The starting design was a nanobody set against the lipoyl-binding domain of the glycine cleavage system H protein from Legionella pneumophila. All structures and binding outcomes here were computed, and none was measured in an experiment.

Target sequence: EVTVGITDHAQELLGDMVFVELPEIGDEVSAGQELGVVESVKAASDFYAPISGVVTAVNEAVGKNPALVNHDPYHEGWLVKLK

Starting nanobody: QVQLQESGGGLVQAGGSLRLSCAASGSLSGVILMGWYRQAPGKEREFVAGILRDGRTNYADSVKGRFTISRDNAKNTVYLQMNSLKPEDTAVYYCAVILGDYYGDVIIRIALEPYWGQGTQVTVSS

Folding the sequences together gives this model.
Amino acid sequence: EVTVGITDHAQELLGDMVFVELPEIGDEVSAGQELGVVESVKAASDFYAPISGVVTAVNEAVGKNPALVNHDPYHEGWLVKLK
Amino acid sequence: QVQLQESGGGLVQAGGSLRLSCAASGSLSGVILMGWYRQAPGKEREFVAGILRDGRTNYADSVKGRFTISRDNAKNTVYLQMNSLKPEDTAVYYCAVILGDYYGDVIIRIALEPYWGQGTQVTVSS
């Protein structure tokens, strides 16, 4: 199981997050495929699957509070788990 | 920074072949995936084929068996061999690089903005 997030640099460039679109648990994805969307006050950006796999978890806390991506991108701000 | 230069597009008859090239330069140490995407008029950009850092390849279902991605590590170049071309393959083809980092085997952090090439037009006539 692999945890996918964004780099600290990426969240700094985007600014304050206001919306996150996450995939559905059970979705099959190929490496390079669009996995979801993050949107800040400045811009919206797709994020892409870094490996092929099946979505085993999505971070619902980030869906309710996108600012977690800014405050704690390596721990609480994770987005998707793939297996 | 990463710079990408595509070449090899053009006009071809249905059933024909083309080979696209994408030469990458700059800071390549953080590359997770190099690949090809395409965008037909009025449609969203879609994934075509990719090659991971470890050499594994992935293809969209619509191109499996017809397209082959490969990499020449000495030239930092990826290729897309496109055989048995169909009119629905008509699109602008973009080379892309996804950067990021790994923490052990289980945590991957991605940079959100892939580097994109300028695009090369492929037109398949019937």
């Amino acid at each position: 199981e692999v945890t996918v997030g964004i780099t600290d640099h990426a969240q700094e460039l985007l600014g304050d997050m206001v919306f996150v679109e996450l995939p559905e648990i059970g979705d099959e994805v190929s490496a390079g495929q669009e996995l979801g969307v993050v949107e800040s006050v400045k811009a919206a950006s797709d994020f892409y699957a870094p490996i092929s796999g099946v979505v085993t978890a999505v971070n619902e806390a980030v869906g309710k509070n996108p600012a977690l991506v800014n405050h704690d991108p390596y721990h609480e701000g994770w987005l998707v788990k793939l297996k | 920074q990463v710079q990408l230069q595509e070449s090899g597009g053009g006009l071809v008859q249905a059933g024909g072949s083309l080979r696209l090239s994408c030469a990458a330069s700059g800071s390549l140490s953080g590359v997770i995936l190099m690949g090809w995407y395409r965008q037909a008029p009025g449609k969203e950009r879609e994934f075509v084929a990719g090659i991971l850092r470890d050499g594994r390849t992935n293809y969209a279902d619509s191109v499996k068996g017809r397209f082959t991605i490969s990499r020449d590590n000495a030239k930092n170049t990826v290729y897309l061999q496109m055989n048995s071309l169909k009119p629905e393959d008509t699109a602008v083809y973009y080379c892309a690089v996804i950067l990021g980092d790994y923490y052990g085997d289980v945590i991957i952090r991605i940079a959100l903005e892939p580097y994109w090439g300028q695009g090369t037009q492929v037109t398949v006539s019937s």

Residues are numbered sequentially along each chain, not by an antibody scheme, and belong to the nanobody unless marked as the target's. CDR3 lay along a target strand, with Val106, Ile108 and Ile110 making backbone hydrogen bonds to target Thr3, Gly5 and Thr7. Leu112 sat in a largely hydrophobic patch, while CDR1, CDR2 and the framework covered the target loops around Ala31, Gly32 and Pro50. This design was the first incumbent, the best so far, on which each candidate was built and against which it was judged.

The first candidate combined Gly100 to Ala with Val106 to Gly. Gly100 had no steady contact, and Val106 bonded to target Thr3 through its backbone. Predicted affinity stayed about level, so the incumbent remained. Ala100 found no lasting partner and Gly106 kept the bond, which needs no side chain.

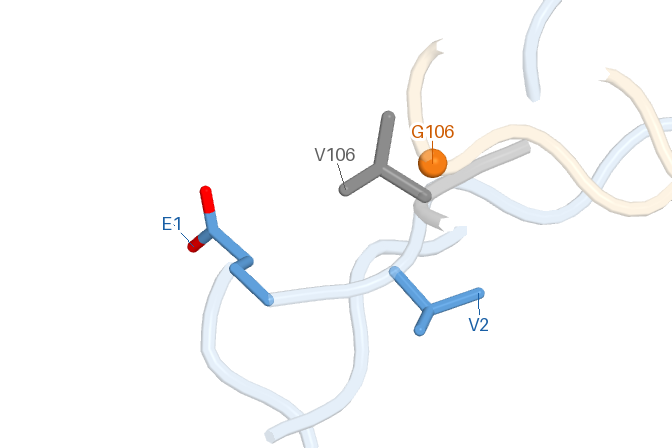
Val106 to Gly near target Glu1 and Val2, with the old side chain gray, the new one orange and target residues blue. These views use one predicted model apiece and draw its polar contacts as dashes; the text counts only contacts that most of the models share.

Next came Leu112 to Tyr. The leucine nestled among target Ile6, Ala10, Leu14, Val38, Ser45 and Phe47. What this mutation did, basically, was reduce predicted binding, and it was dropped. The model could not place the variant reliably. A long, rigid ring with a polar tip probably fitted poorly in this enclosed, greasy site.

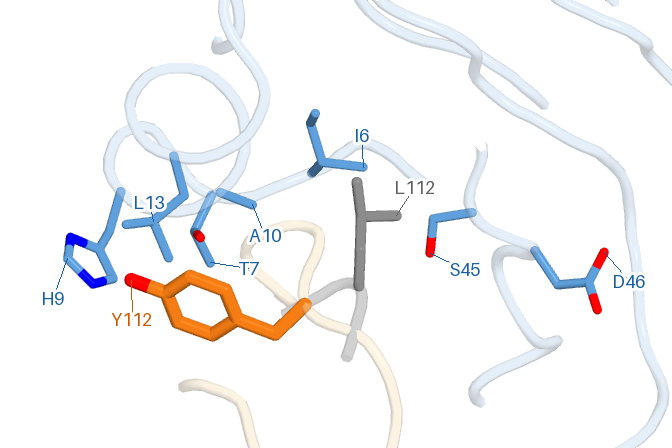
Leu112 to Tyr, laid onto the earlier pose, near target Ile6, Ala10 and Ser45.

Another candidate joined Ile32 to Tyr, Asn58 to Gln and Ile107 to Ser. Ile32 rested on target Pro50, Asn58 grazed target Ala31 and Ser52, and Ile107 grazed target Thr3. Together they pushed predicted binding downward and were discarded. No dependable pose emerged, and blame could not be assigned among three loops.

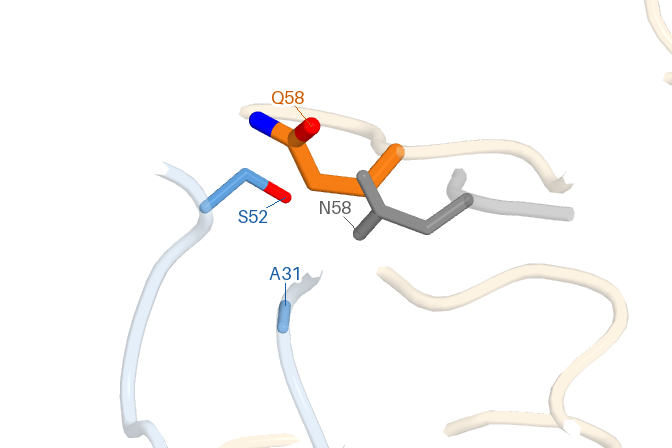
Asn58 to Gln beside target Ala31 and Ser52.

Leu52 to Phe was paired with Pro114 to Asn, replacing residues that leaned on target Ala31 and Tyr48, respectively. The result was a predicted affinity loss, and the incumbent stayed. The pose was uncertain. Extra bulk at 52 or the loss of proline's rigidity could each have been responsible.

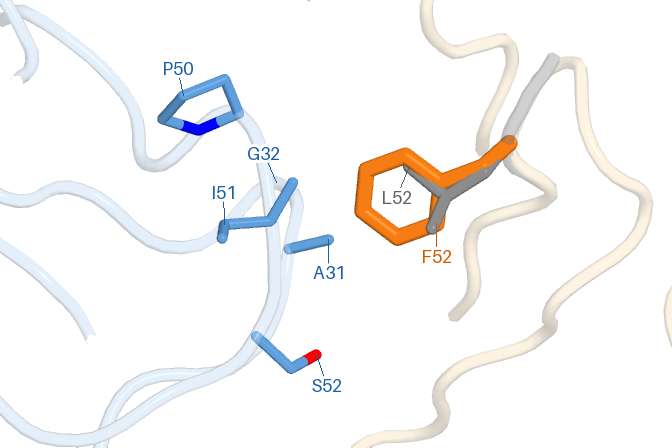
Leu52 to Phe, laid onto the earlier pose, near target Ala31, Pro50 and Ser52.

Asp105 to Asn, Ile107 to Met and Ile110 to Met followed. The first two positions only brushed target Val2 and Thr3, whereas Ile110 bonded to the backbone of target Gly5 and Thr7 and touched target Phe47 and Pro50. What the trio did was weaken predicted binding, so it was set aside. No trustworthy pose was found. Isoleucine favors extended strands, so two flexible methionines may have loosened the pairing.

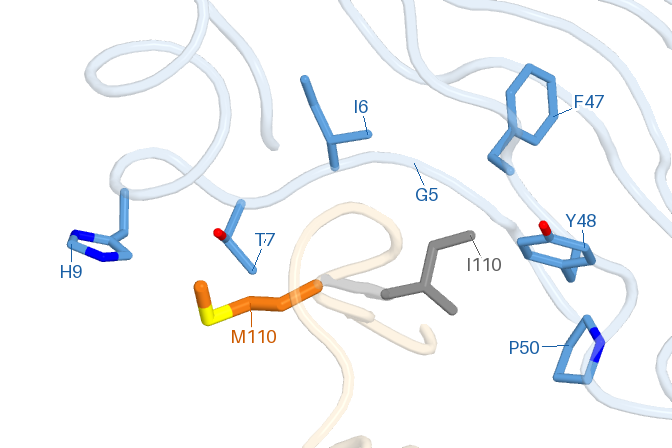
Ile110 to Met near target Gly5, Thr7, Phe47 and Pro50.

Ile98 to Leu altered a CDR3 residue lying against target Tyr48. Basically, it pushed predicted binding upward, and this candidate became the incumbent. Yet Leu98 only skimmed the tyrosine, and Leu33 lost its contact with target Gly32, so the contacts did not explain the gain.

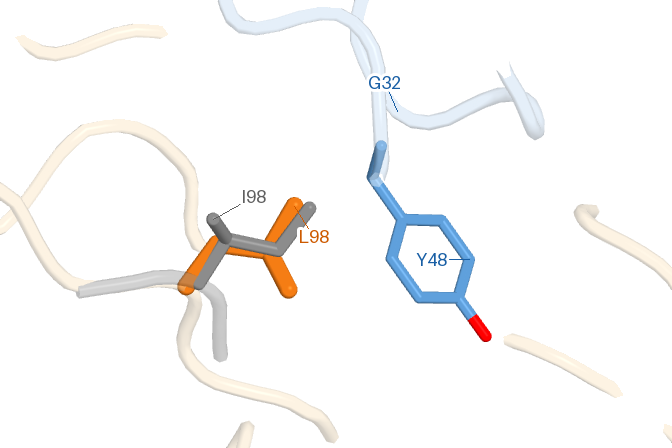
Ile98 to Leu beside target Gly32 and Tyr48.

Ile110 to Pro came with Leu112 to Ile. Ile110 paired with the target strand, and Leu112 filled the patch around target Ile6, Val38 and Phe47. The variant showed a large predicted affinity loss and was rejected, with no reliable pose. Proline lacks the backbone NH used in strand pairing, making it a natural suspect, though the altered branching at 112 may also have mattered.

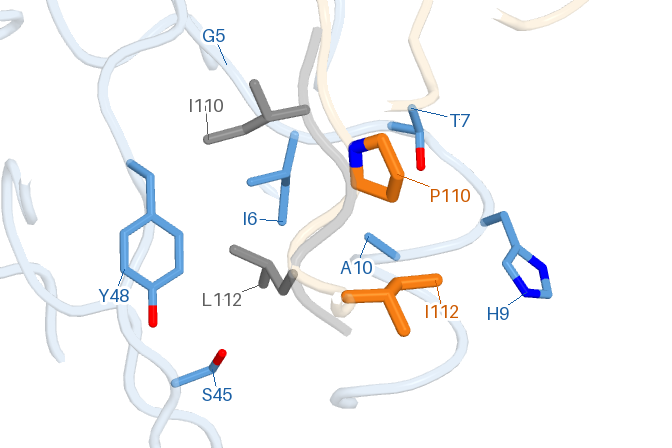
Ile110 to Pro and Leu112 to Ile near target Gly5, Ile6, Thr7 and Ser45.

Ile108 to Arg changed a residue that covered target Val2 and Pro50 and bonded to the backbone of target Thr3 and Gly5. What it did was sharply reduce predicted binding, leaving the incumbent in place. The model found no convincing pose. If the loop held its alignment, a charge would have landed on a nonpolar surface.

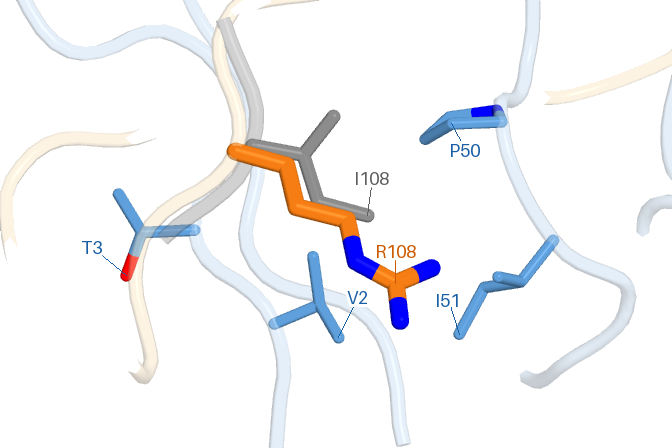
Ile108 to Arg near target Val2, Thr3 and Pro50.

The next candidate combined Ile108 to Arg with Arg109 to Leu. Arg109 had stretched across target Gly5, Ile6, Thr7 and Tyr74, hydrogen bonding to that tyrosine's backbone. The pair pushed predicted binding upward and became the incumbent.

The strand had slipped by one residue. Arg108 now lay on target Ile6, Thr7 and Tyr74, where Arg109 had been. Leu109 bonded to target Gly5 and Thr7 and touched target Phe47, much as Ile110 had. Ile107 reached target Val2, and Asp105 took over Val106's bond to target Thr3. Side chains along a strand point to alternate sides, so the leucine probably allowed a new register in which arginine still faced Tyr74 and its neighbors faced nonpolar surface. With Arg108 alone, that register would have put Arg109 against target Phe47.

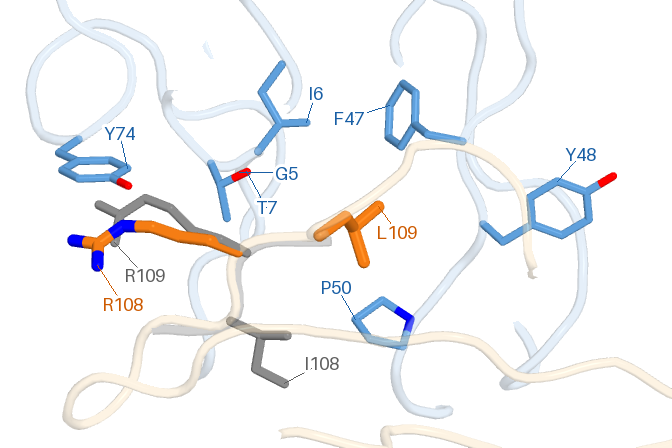
Ile108 to Arg and Arg109 to Leu near target Gly5, Thr7, Phe47 and Tyr74.

Arg108 to Tyr and Leu109 to Trp then replaced the residues facing target Tyr74 and Phe47. Predicted affinity fell steeply, and the incumbent stood. The strand slid back, putting Tyr108 on target Val2, Pro50 and Ile51, and Trp109 on target Gly5, Ile6, Thr7 and Tyr74. Even a new hydrogen bond from Asp101 to that tyrosine did not compensate. The large rings may have been unable to fit the shifted register.

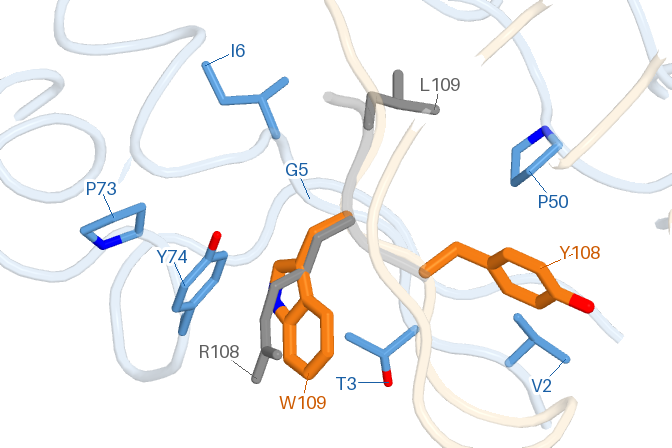
Arg108 to Tyr and Leu109 to Trp near target Val2, Gly5, Pro50 and Tyr74.

Asp101 to Glu was tested with Tyr102 to Arg. Asp101 grazed target Thr7, and Tyr102 had no steady partner. What these mutations did, basically, was leave predicted binding as it was, and they were not kept. Glu101 settled on target Thr7 and Arg102 brushed target Val2, but Val106 and Leu109 lost packing against target Thr3 and Phe47, respectively. The changes may have cancelled out.

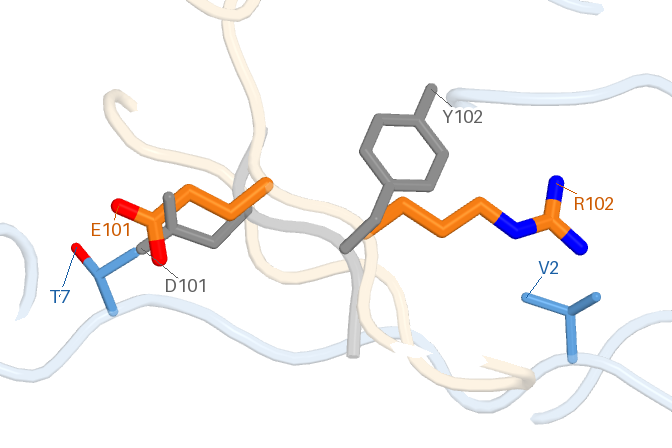
Asp101 to Glu and Tyr102 to Arg near target Val2 and Thr7.

Leu52 to Glu, at the contact with target Ala31, was also combined with Tyr102 to Arg, at the position without a steady partner. This moved predicted binding essentially nowhere, so the incumbent remained. Glu52 touched target Ala31 and Ile51 and hydrogen bonded to both backbone and side chain of target Ser52. Asn58 traded its bond to target Ala31 for one to that serine. The cost of stripping water from a carboxylate may have offset the new bonds.

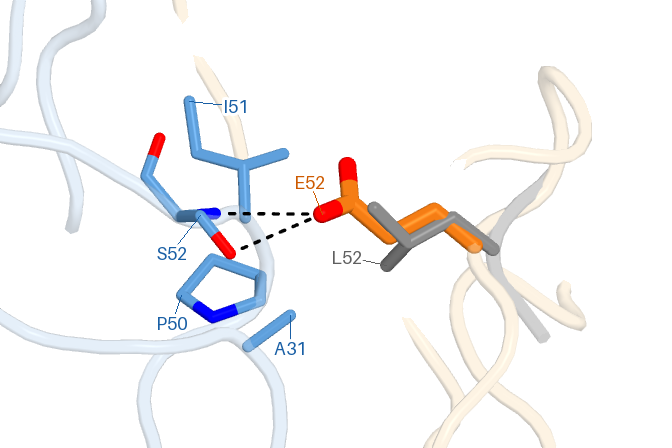
Leu52 to Glu near target Ala31, Ile51 and Ser52.

Pro114 to Leu removed the ring resting on target Tyr48. It brought a large predicted affinity loss and was discarded. Leu114 hardly reached the tyrosine, and Leu52, Val106 and Arg108 each lost a contact. Such scattered effects suggested that proline braced the loop, consistent with the earlier decline in the candidate carrying Asn114.

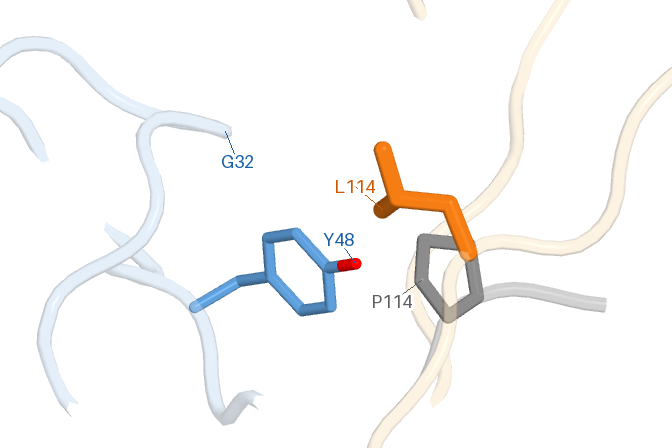
Pro114 to Leu beside target Gly32 and Tyr48.

Arg108 to Val shortened the side chain spanning target Ile6, Thr7 and Tyr74. What it did was greatly reduce predicted binding, so arginine stayed. Valine touched the same residues plus target Gly5, but Asp105 lost its backbone bond to target Thr3. Arginine's reach or charge may have mattered at this site, although the similar contacts left the size of the loss unexplained.

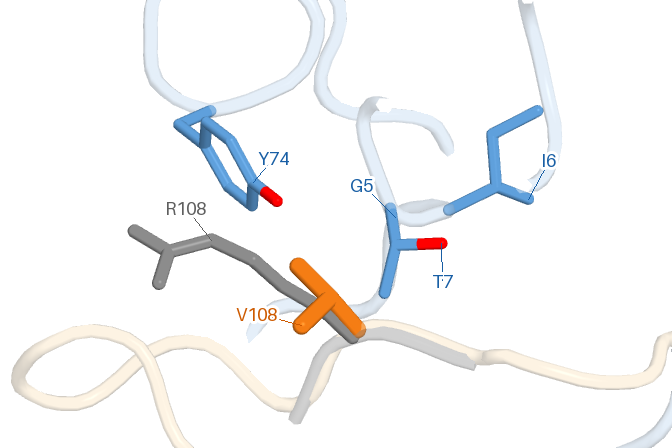
Arg108 to Val near target Gly5, Ile6, Thr7 and Tyr74.

Leu33 to Asp was joined with Asp105 to His. Leu33 lay on target Ala31, and Asp105 paired with the backbone of target Thr3. Basically, they pushed predicted binding far downward and were dropped. No credible pose remained. A charge against alanine's methyl group could have been costly, but the histidine could not be cleared.

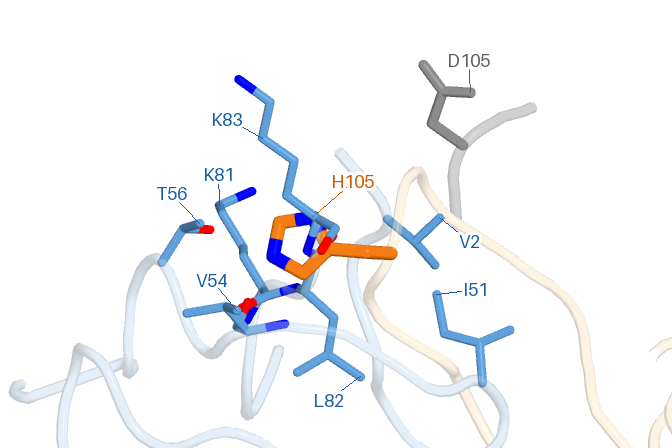
Asp105 to His, laid onto the earlier pose, near target Val2, Ile51 and Val54.

Another candidate brought together Leu52 to Glu, Leu99 to Phe and Tyr102 to Arg. Of the old residues, only Leu52 had a steady contact, with target Ala31. The variant gave a predicted affinity gain and became the incumbent. Glu52 again bonded to target Ser52, Arg102 skimmed target Val2 and Ile51, and Leu98 and Leu109 gained packing on target Tyr48 and Pro50, respectively. The other two mutations had been neutral together, so Phe99 made the difference in this background. Having no steady target contact, it perhaps acted by shaping CDR3.

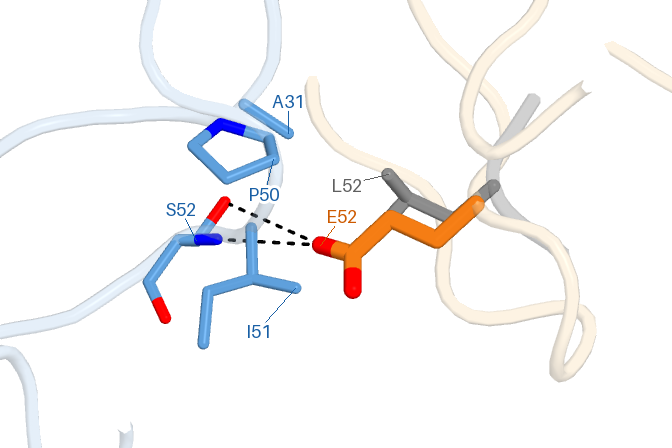
Leu52 to Glu near target Ala31, Pro50, Ile51 and Ser52.

That candidate was the best overall, carrying Glu52, Leu98, Phe99, Arg102, Arg108 and Leu109. Its predicted binding was far better than the starting design's, though the modelled interface was only moderately certain.

Final nanobody: QVQLQESGGGLVQAGGSLRLSCAASGSLSGVILMGWYRQAPGKEREFVAGIERDGRTNYADSVKGRFTISRDNAKNTVYLQMNSLKPEDTAVYYCAVLFGDRYGDVIRLIALEPYWGQGTQVTVSS

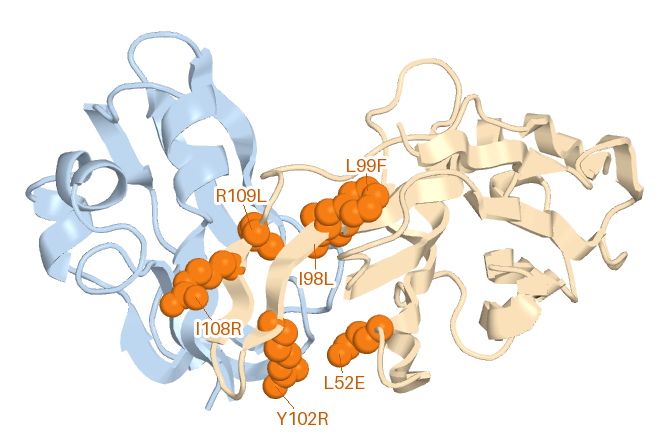
The final complex, with the target pale blue, the nanobody pale orange and side chains differing from the start as orange spheres.

For this target, the predictions favored a CDR3 strand paired with target Thr3, Gly5 and Thr7 through positions 105, 107 and 109. Its side chains alternated: aliphatic Ile107 toward target Val2 and Pro50, long Arg108 toward target Tyr74, and aliphatic Leu109 toward target Phe47. They also favored leucine at 112 in the hydrophobic patch, and Leu98 and Pro114 against target Tyr48. Nonpolar Ile32 and Leu33, with framework Tyr37 and Phe47, covered the neighboring target loops. Glutamate suited position 52 beside target Ser52, but was part of a gain only alongside Phe99.

The predictions argued against tyrosine at 112, replacing Pro114, shortening Arg108 to valine, and placing proline or paired aromatics in the strand. Above all, they disfavored a charge facing the strand's nonpolar side, and which residue faced that side depended on the register of the whole loop.